Designing a nanobody against a thioesterase domain-containing protein

The target was a thioesterase domain-containing protein from the Rhizobium/Agrobacterium group.

Target sequence: MVKKERDDVMETVVGLRDAGVTGRMNNSALLALAEEALARFWQARPTMENEPDFRPTKFECRLYGALKPGDLLRFTVTVDKIGGKSAGFAVAVECNKAHAADIEIVWTAVHPQTAEPVALPEELRDWLYQYLP

Starting nanobody: QVQLQESGGGLVQAGGSLRLSCAASGSIYRIFNMGWYRQAPGKQRELVAAIASTGGTRYANSVKGRFTISRDNAANTVYLQMNSLKPEDTAVYYCNVFALTSGGGMKIYWGQGTQVTVSS

Modelled complex:
């Protein structure tokens, strides 16, 4: 049986270059991987004509344990809130099958020319609801 | 603000190879992910391969082992090497990129598509 690769899940191993002087994974490296997981998820969706631009407007990380080189990380992306003009994404991080971090990323929809916040298009809102737990 | 130019499509016999290219130009600050999709007549568009800015790749099961995606970040170009082509690979192939423009917005951009036809 051949399993379809999931767009909402990303796995990686913590590299030596991801660690700082403490021997623990840098927060900046973890956040960069969470952004990669979200970008991978986002690119998989069907797109529409005349989509708005998006800007990241909030970034929050809660750590529950230390991460070290050699650890196997699993990033799972969900939609945790849908506003009128914004979408919030939760990126749950498991380390060796144990819950290691929660990362919230909020994107605000903006007009491509003016950068003013705009309403999320109805079709996009409908797609996002499919990933709300 | 961002334009994608696909090339490399065409007609090829089963078992043959093609290499697709897609160059992104315009007011680009950063490209996150780049990917190739395809759409055969009467079917939905499907992911073929994607590549992250850090080099991570993924492939549709139907093309694993036959297709290879790569990117040249300096040229903002993504490639798809297609080997051991089969008639069922016949489709219009589209590239896309998730890009941050110089204006600060992030958006998915699509190419116009290039036809790949595999004859028996």
């Amino acid at each position: 049986m051949v399993k379809k690769e999931r767009d909402d899940v990303m796995e990686t191993v913590v590299g030596l270059r991801d660690a700082g002087v403490t021997g623990r994974m840098n927060n900046s490296a973890l956040l960069a991987l969470a952004e990669e997981a979200l970008a991978r998820f986002w690119q998989a969706r069907p797109t529409m004509e005349n989509e708005p631009d998006f800007r990241p407007t909030k970034f929050e990380c809660r750590l529950y344990g230390a991460l070290k080189p050699g650890d196997l990380l699993r990033f799972t992306v969900t939609v945790d809130k849908i506003g009128g003009k914004s979408a919030g994404f939760a990126v749950a991080v498991e380390c060796n099958k144990a819950h290691a971090a929660d990362i919230e990323i909020v994107w605000t929809a903006v007009h491509p020319q003016t950068a003013e916040p705009v309403a999320l298009p109805e079709e996009l809102r409908d797609w996002l609801y499919q990933y709300l737990p | 603000q961002v334009q994608l130019q696909e090339s490399g499509g065409g007609l090829v016999q089963a078992g043959g190879s093609l290499r697709l290219s897609c160059a992104a130009s315009g007011s680009i600050y950063r490209i996150f992910n780049m990917g190739w999709y395809r759409q055969a007549p009467g079917k939905q568009r499907e992911l073929v391969a994607a590549i992250a800015s850090t080099g991570g790749t993924r492939y549709a099961n139907s093309v694993k082992g036959r297709f290879t995606i790569s990117r040249d970040n300096a040229a903002n170009t993504v490639y798809l090497q297609m080997n051991s082509l089969k008639p069922e690979d016949t489709a219009v192939y589209y590239c896309n990129v998730f890009a941050l423009t110089s204006g600060g917005g992030m958006k998915i951009y699509w190419g116009q598509g290039t036809q790949v036809t595999v004859s028996s």

The site spanned the target's helical face from E36 to Q43, the strand from D53 to P56, nearby W107 and the charged N-terminal stretch. Numbering ran sequentially along each chain, without an antibody scheme. All structures and binding effects were computed, and however plausible, they remain predictions.

1. I108->N, in the binder's CDR3, was predicted to diminish binding. Isoleucine had rested against the target's W42 and T47, and with asparagine no reliable complex emerged. The starting design may have needed that nonpolar contact, and it remained the current lead.

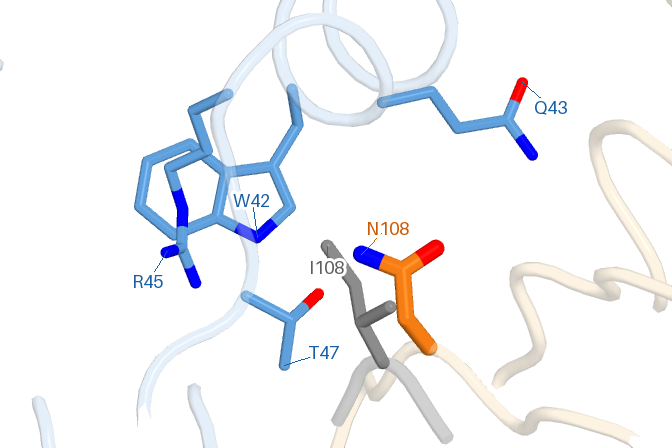
I108->N near target W42, Q43, R45 and T47, with the old side chain gray, the new one orange and target residues blue. Here and below, any dashes link polar atoms that lie close in one sampled model; only those that persist from model to model count as bonds in the text.

2. G56->I/G105->Y/M106->L came out ahead in the prediction and became the current lead. In CDR2, isoleucine reached the target's M10 and T12, where glycine had made no lasting contact. In CDR3, tyrosine lay against target D53, R55 and V110, hydrogen bonding to R55, while leucine kept methionine's backbone hydrogen bond to target F54 and its contacts with P56 and W107. Filling space beside the glycines probably helped, though no substitution was isolated.

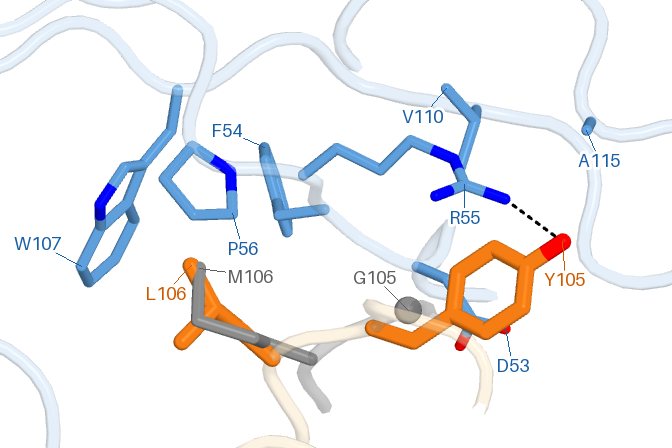
M106->L and G105->Y with target D53, F54, R55, P56, W107 and V110.

3. S53->R was expected to reduce affinity and was dropped. This CDR2 serine had hydrogen bonded to the target's E36, which arginine only grazed despite its opposite charge. Binder R30 also lost its salt bridge to E36, suggesting that the long side chain disturbed its surroundings.

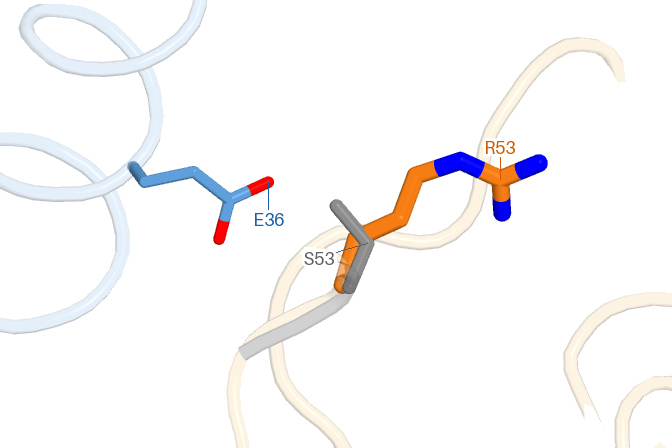
S53->R beside target E36.

4. A52->R/I56->N/R58->W fell far behind in the prediction, with no dependable placement on the target. These CDR2 substitutions put a long side chain beside target E36, a polar one at M10 and T12, and a neutral ring in place of the arginine paired with D7. Any of them could have been responsible.

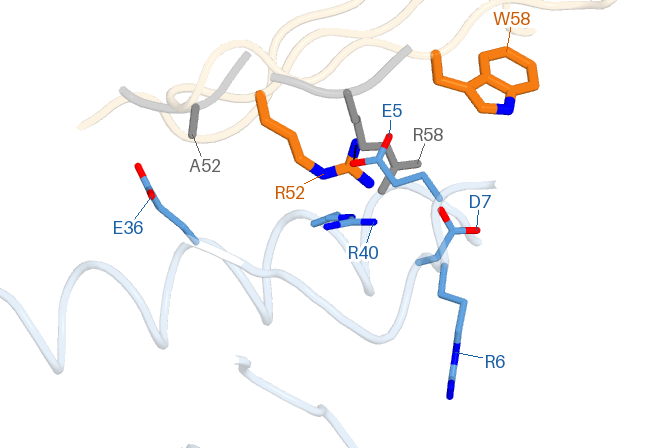
A52->R and R58->W near target E5, D7, E36 and R40.

5. F32->K/L100->M was predicted to diminish binding sharply, and the binding mode became uncertain. The CDR1 phenylalanine had covered the target's E35 and A39, whereas the CDR3 leucine had only brushed P56. Lysine's charge may have been a poor trade for that ring, but it was not tested alone.

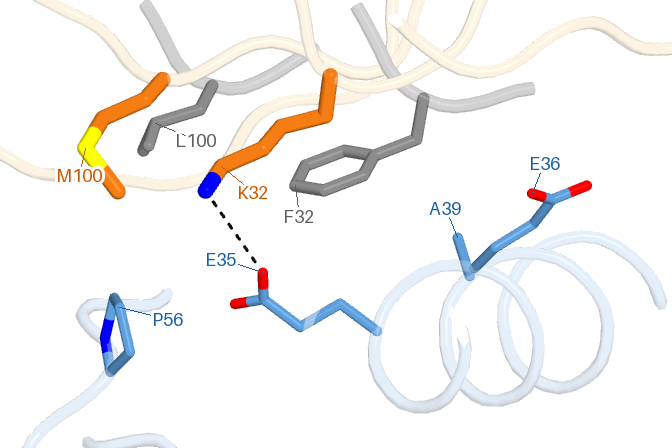
F32->K and L100->M near target E35, E36, A39 and P56.

6. With F98->Y, expected affinity dropped steeply and no convincing complex formed. This CDR3 phenylalanine had nestled among the target's A39, W42, Q43 and W107. Tyrosine added only a hydroxyl, so the largely nonpolar pocket seemingly lacked room or a partner for it.

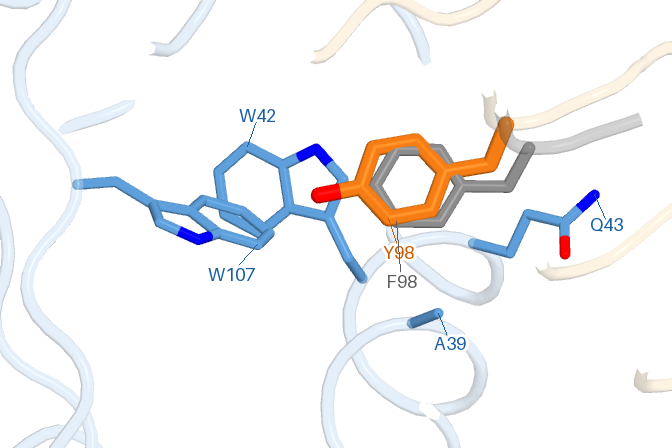
F98->Y with target A39, W42, Q43 and W107.

7. I108->N, now made in the design from step 2, was predicted to boost binding and gave the new current lead. Isoleucine had been touching the target's W42, while asparagine sat loosely near R45 and E51, and hydrogen bonds to target Q43 and R55 disappeared elsewhere. The contacts did not explain the gain. The reversal from step 1 suggested that the effect depended on the surrounding sequence.

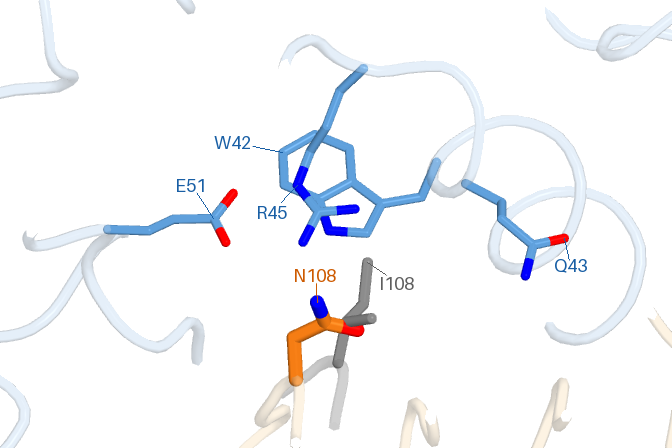
I108->N near target W42, Q43, R45 and E51.

8. I56->V/Y105->F came out behind in the prediction. The shorter valine lost the target's M10 and merely skimmed R40, while phenylalanine kept tyrosine's contacts with target R55, V110 and A115. That pointed toward lost reach at binder position 56, although the missing hydroxyl could also have mattered.

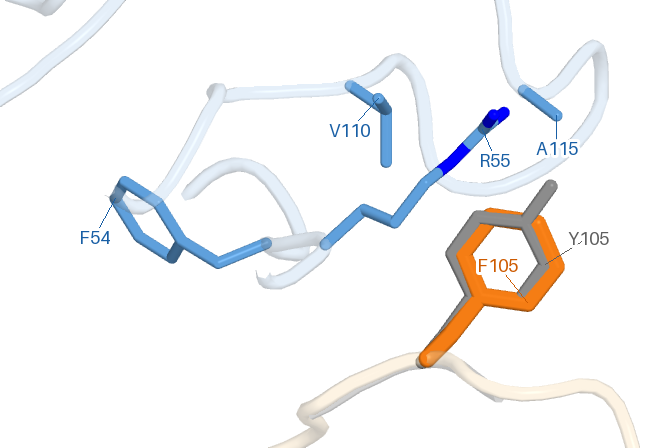
Y105->F with target F54, R55, V110 and A115.

9. R58->S/F98->L/Y105->D was expected to reduce affinity greatly. Serine gave up the salt bridge to the target's D7, and leucine kept target A39 but lost W42 and W107. Aspartate paired with target R55 but left V110 and A115. The new charge pair apparently could not make up for these losses.

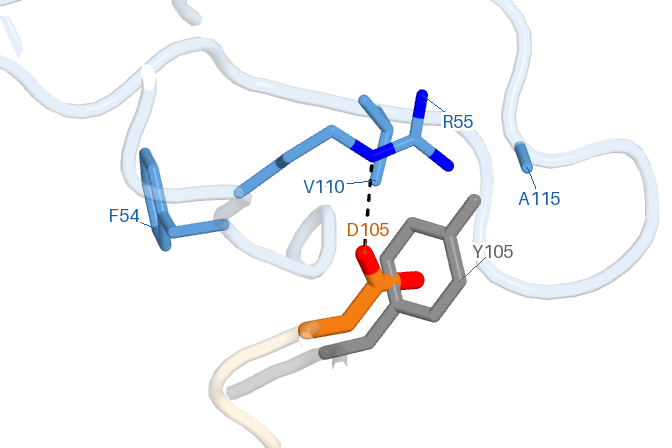
Y105->D with target F54, R55, V110 and A115.

10. For F32->Y/L106->I, the prediction was diminished binding. Tyrosine stayed on the target's E36 and A39 but lost E35. Isoleucine preserved leucine's backbone hydrogen bond to target F54 and its contacts with P56 and W107. Such small differences left the cause unclear, and the current lead stood.

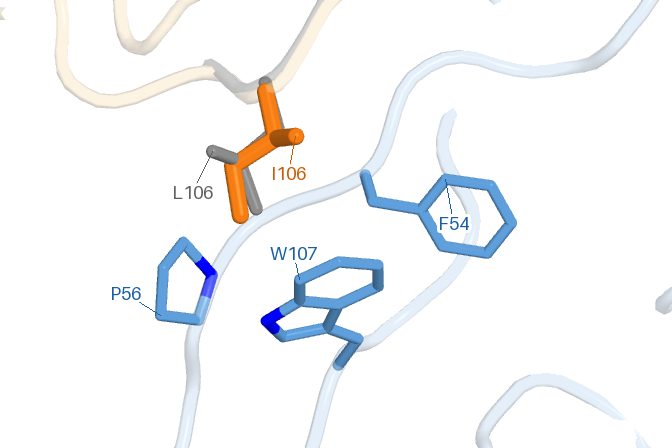
L106->I with target F54, P56 and W107.

11. I56->L/F98->M/Y105->W landed far behind in the prediction, without a trustworthy bound structure. All three substitutions stayed hydrophobic, but they reshaped the side chains facing the target's M10, its W42 and W107 pocket, and its R55 and V110 surface. Shape therefore seemed to matter as well as hydrophobicity.

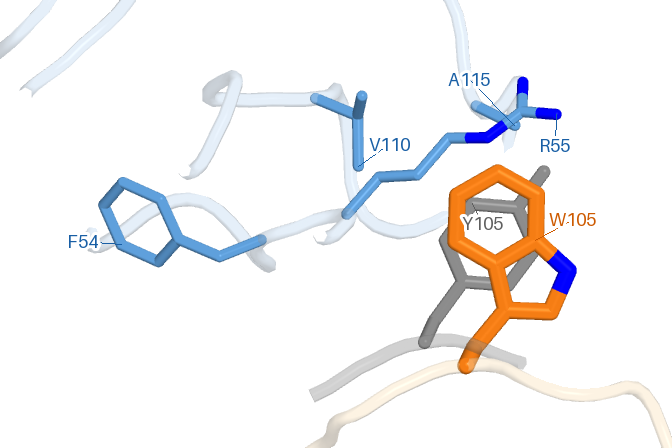
Y105->W near target F54, R55, V110 and A115.

12. A52->K/I56->G/F98->W was predicted to diminish binding. The nanobody shifted, with lysine reaching the target's D7 and Q43 where alanine had skirted E36, and glycine abandoning M10. Tryptophan kept target W42 but traded A39 and W107 for T47, E51 and F54, perhaps because it was too large for the original pocket.

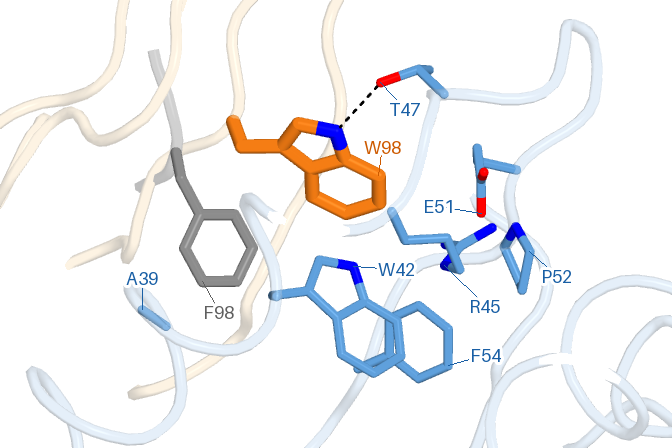
F98->W with target A39, W42, T47, E51 and F54.

13. F32->Y/F98->I/K107->R brought a large fall in expected affinity and left the docking unresolved. Beforehand, the phenylalanines had covered the target's helix and W107, and the lysine had paired with target D53. Losing the ring at binder position 98 was a likely cause, given step 6, but was not isolated here.

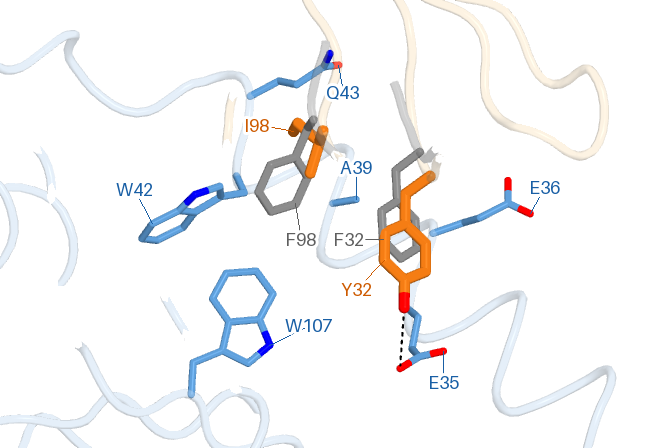
F98->I and F32->Y near target E35, E36, A39, W42 and W107.

14. T54->S/A99->G was expected to enhance affinity and was carried forward. In CDR2, threonine had only brushed the target's L33 and E36, whereas serine hydrogen bonded to E36 through both backbone and side chain, as binder R30 and S53 let go of it. Binder K64 also gained a salt bridge to target E5. Neither residue at binder position 99 held a stable contact, though glycine could have helped indirectly through the shape of CDR3.

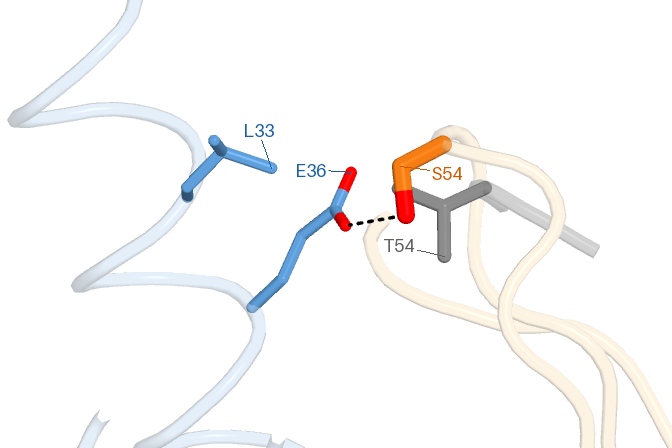
T54->S with target L33 and E36.

15. F32->I/N33->S/A52->L was predicted to boost binding and became the current lead. Isoleucine settled against the target's E36, where phenylalanine had covered E35 and A39, and leucine made firmer contact with E36 than alanine had. Serine, like asparagine, touched the helix only lightly. Binder S53 regained its hydrogen bond to E36, and target Q43 exchanged CDR3 partners for binder L47 and R58. A closer fit around E36 was a plausible explanation for the joint gain.

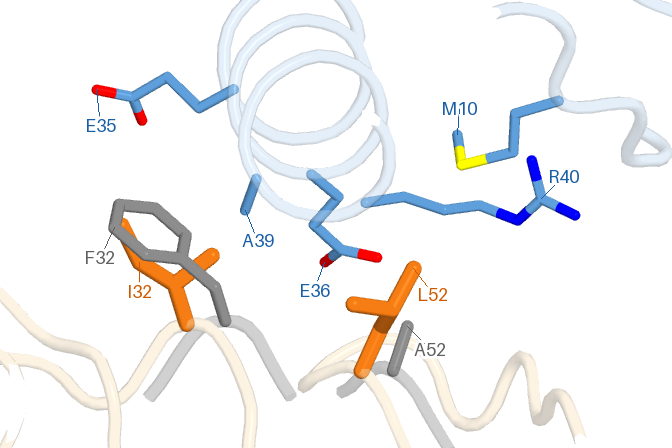
F32->I and A52->L near target E35, E36, A39 and R40.

16. S33->T/S53->A/K107->R came out about level in the prediction and was not kept. Threonine remained marginal near the target's Q43, and alanine lost serine's hydrogen bond to E36. Arginine preserved the salt bridge to target D53 and added a hydrogen bond to the backbone of P112. Gains and losses may have cancelled.

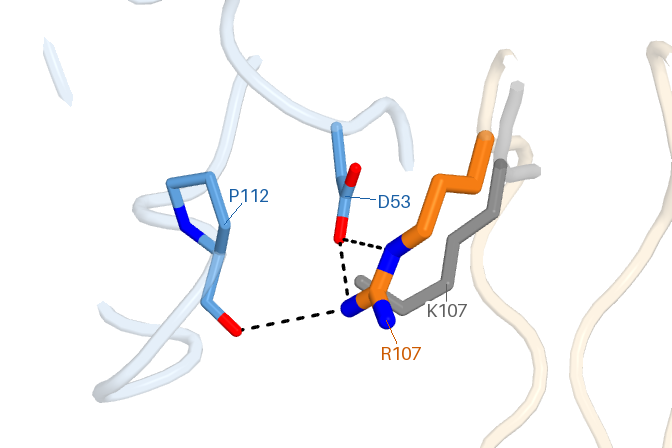
K107->R with target D53 and P112.

17. Y105->G/L106->I was expected to reduce affinity substantially and was discarded. Glycine surrendered the target's R55, V110 and A115, while isoleucine kept the backbone hydrogen bond to target F54 but no longer lay against that residue. Removing the ring probably cost much, although isoleucine had also featured in the setback at step 10.

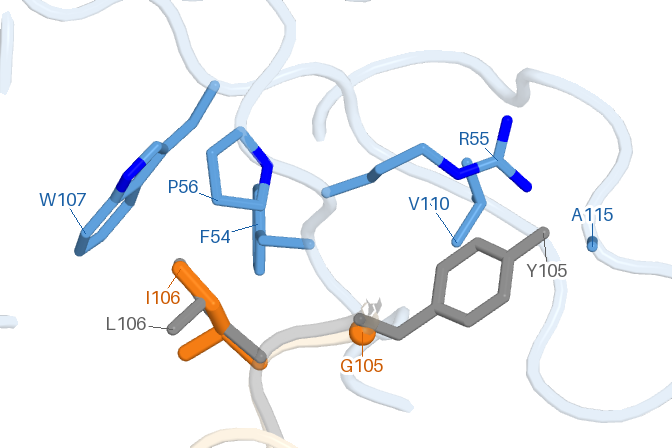
L106->I and Y105->G with target F54, R55, P56, W107, V110 and A115.

The best design was the one from step 15, which also carried the substitutions of steps 2, 7 and 14. It came out far ahead of the start in the prediction, with a confidently modelled interface.

Final nanobody: QVQLQESGGGLVQAGGSLRLSCAASGSIYRIISMGWYRQAPGKQRELVAAILSSGITRYANSVKGRFTISRDNAANTVYLQMNSLKPEDTAVYYCNVFGLTSGGYLKNYWGQGTQVTVSS

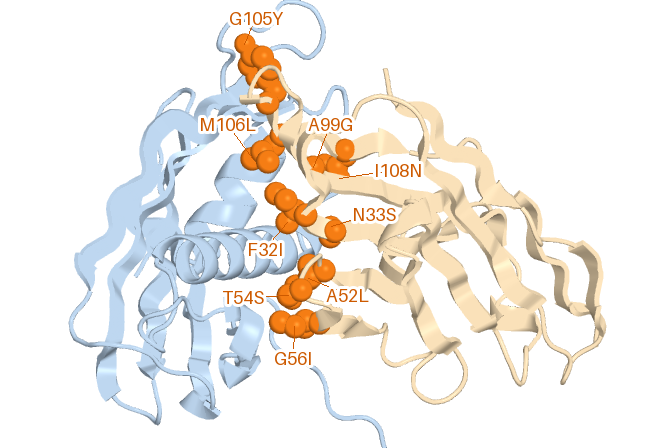
The final complex, with the target pale blue, the binder pale orange and side chains that differ from the start as orange spheres.

In CDR3, the predictions favored phenylalanine at binder position 98, against the target's A39, W42 and W107. They also favored tyrosine at 105 over target R55, V110 and A115, leucine at 106 with its backbone bonded to target F54, and a positive side chain at 107 facing target D53.

Around the target's E36, they favored aliphatic binder residues at 32 and 52 and small hydrogen bonding serines at 53 and 54. Binder I56 reached target M10 and T12, while binder R30, R58 and K64 paired with target E35, D7 and E5, respectively.

The predictions argued against replacing binder F98, even with tyrosine, and against arginine at binder position 53. Designs that altered I56 or Y105, or placed long positive side chains at binder positions 32 or 52, also fell behind, though always with other substitutions present. Asparagine at binder position 108 was favored only once the substitutions of step 2 were in place.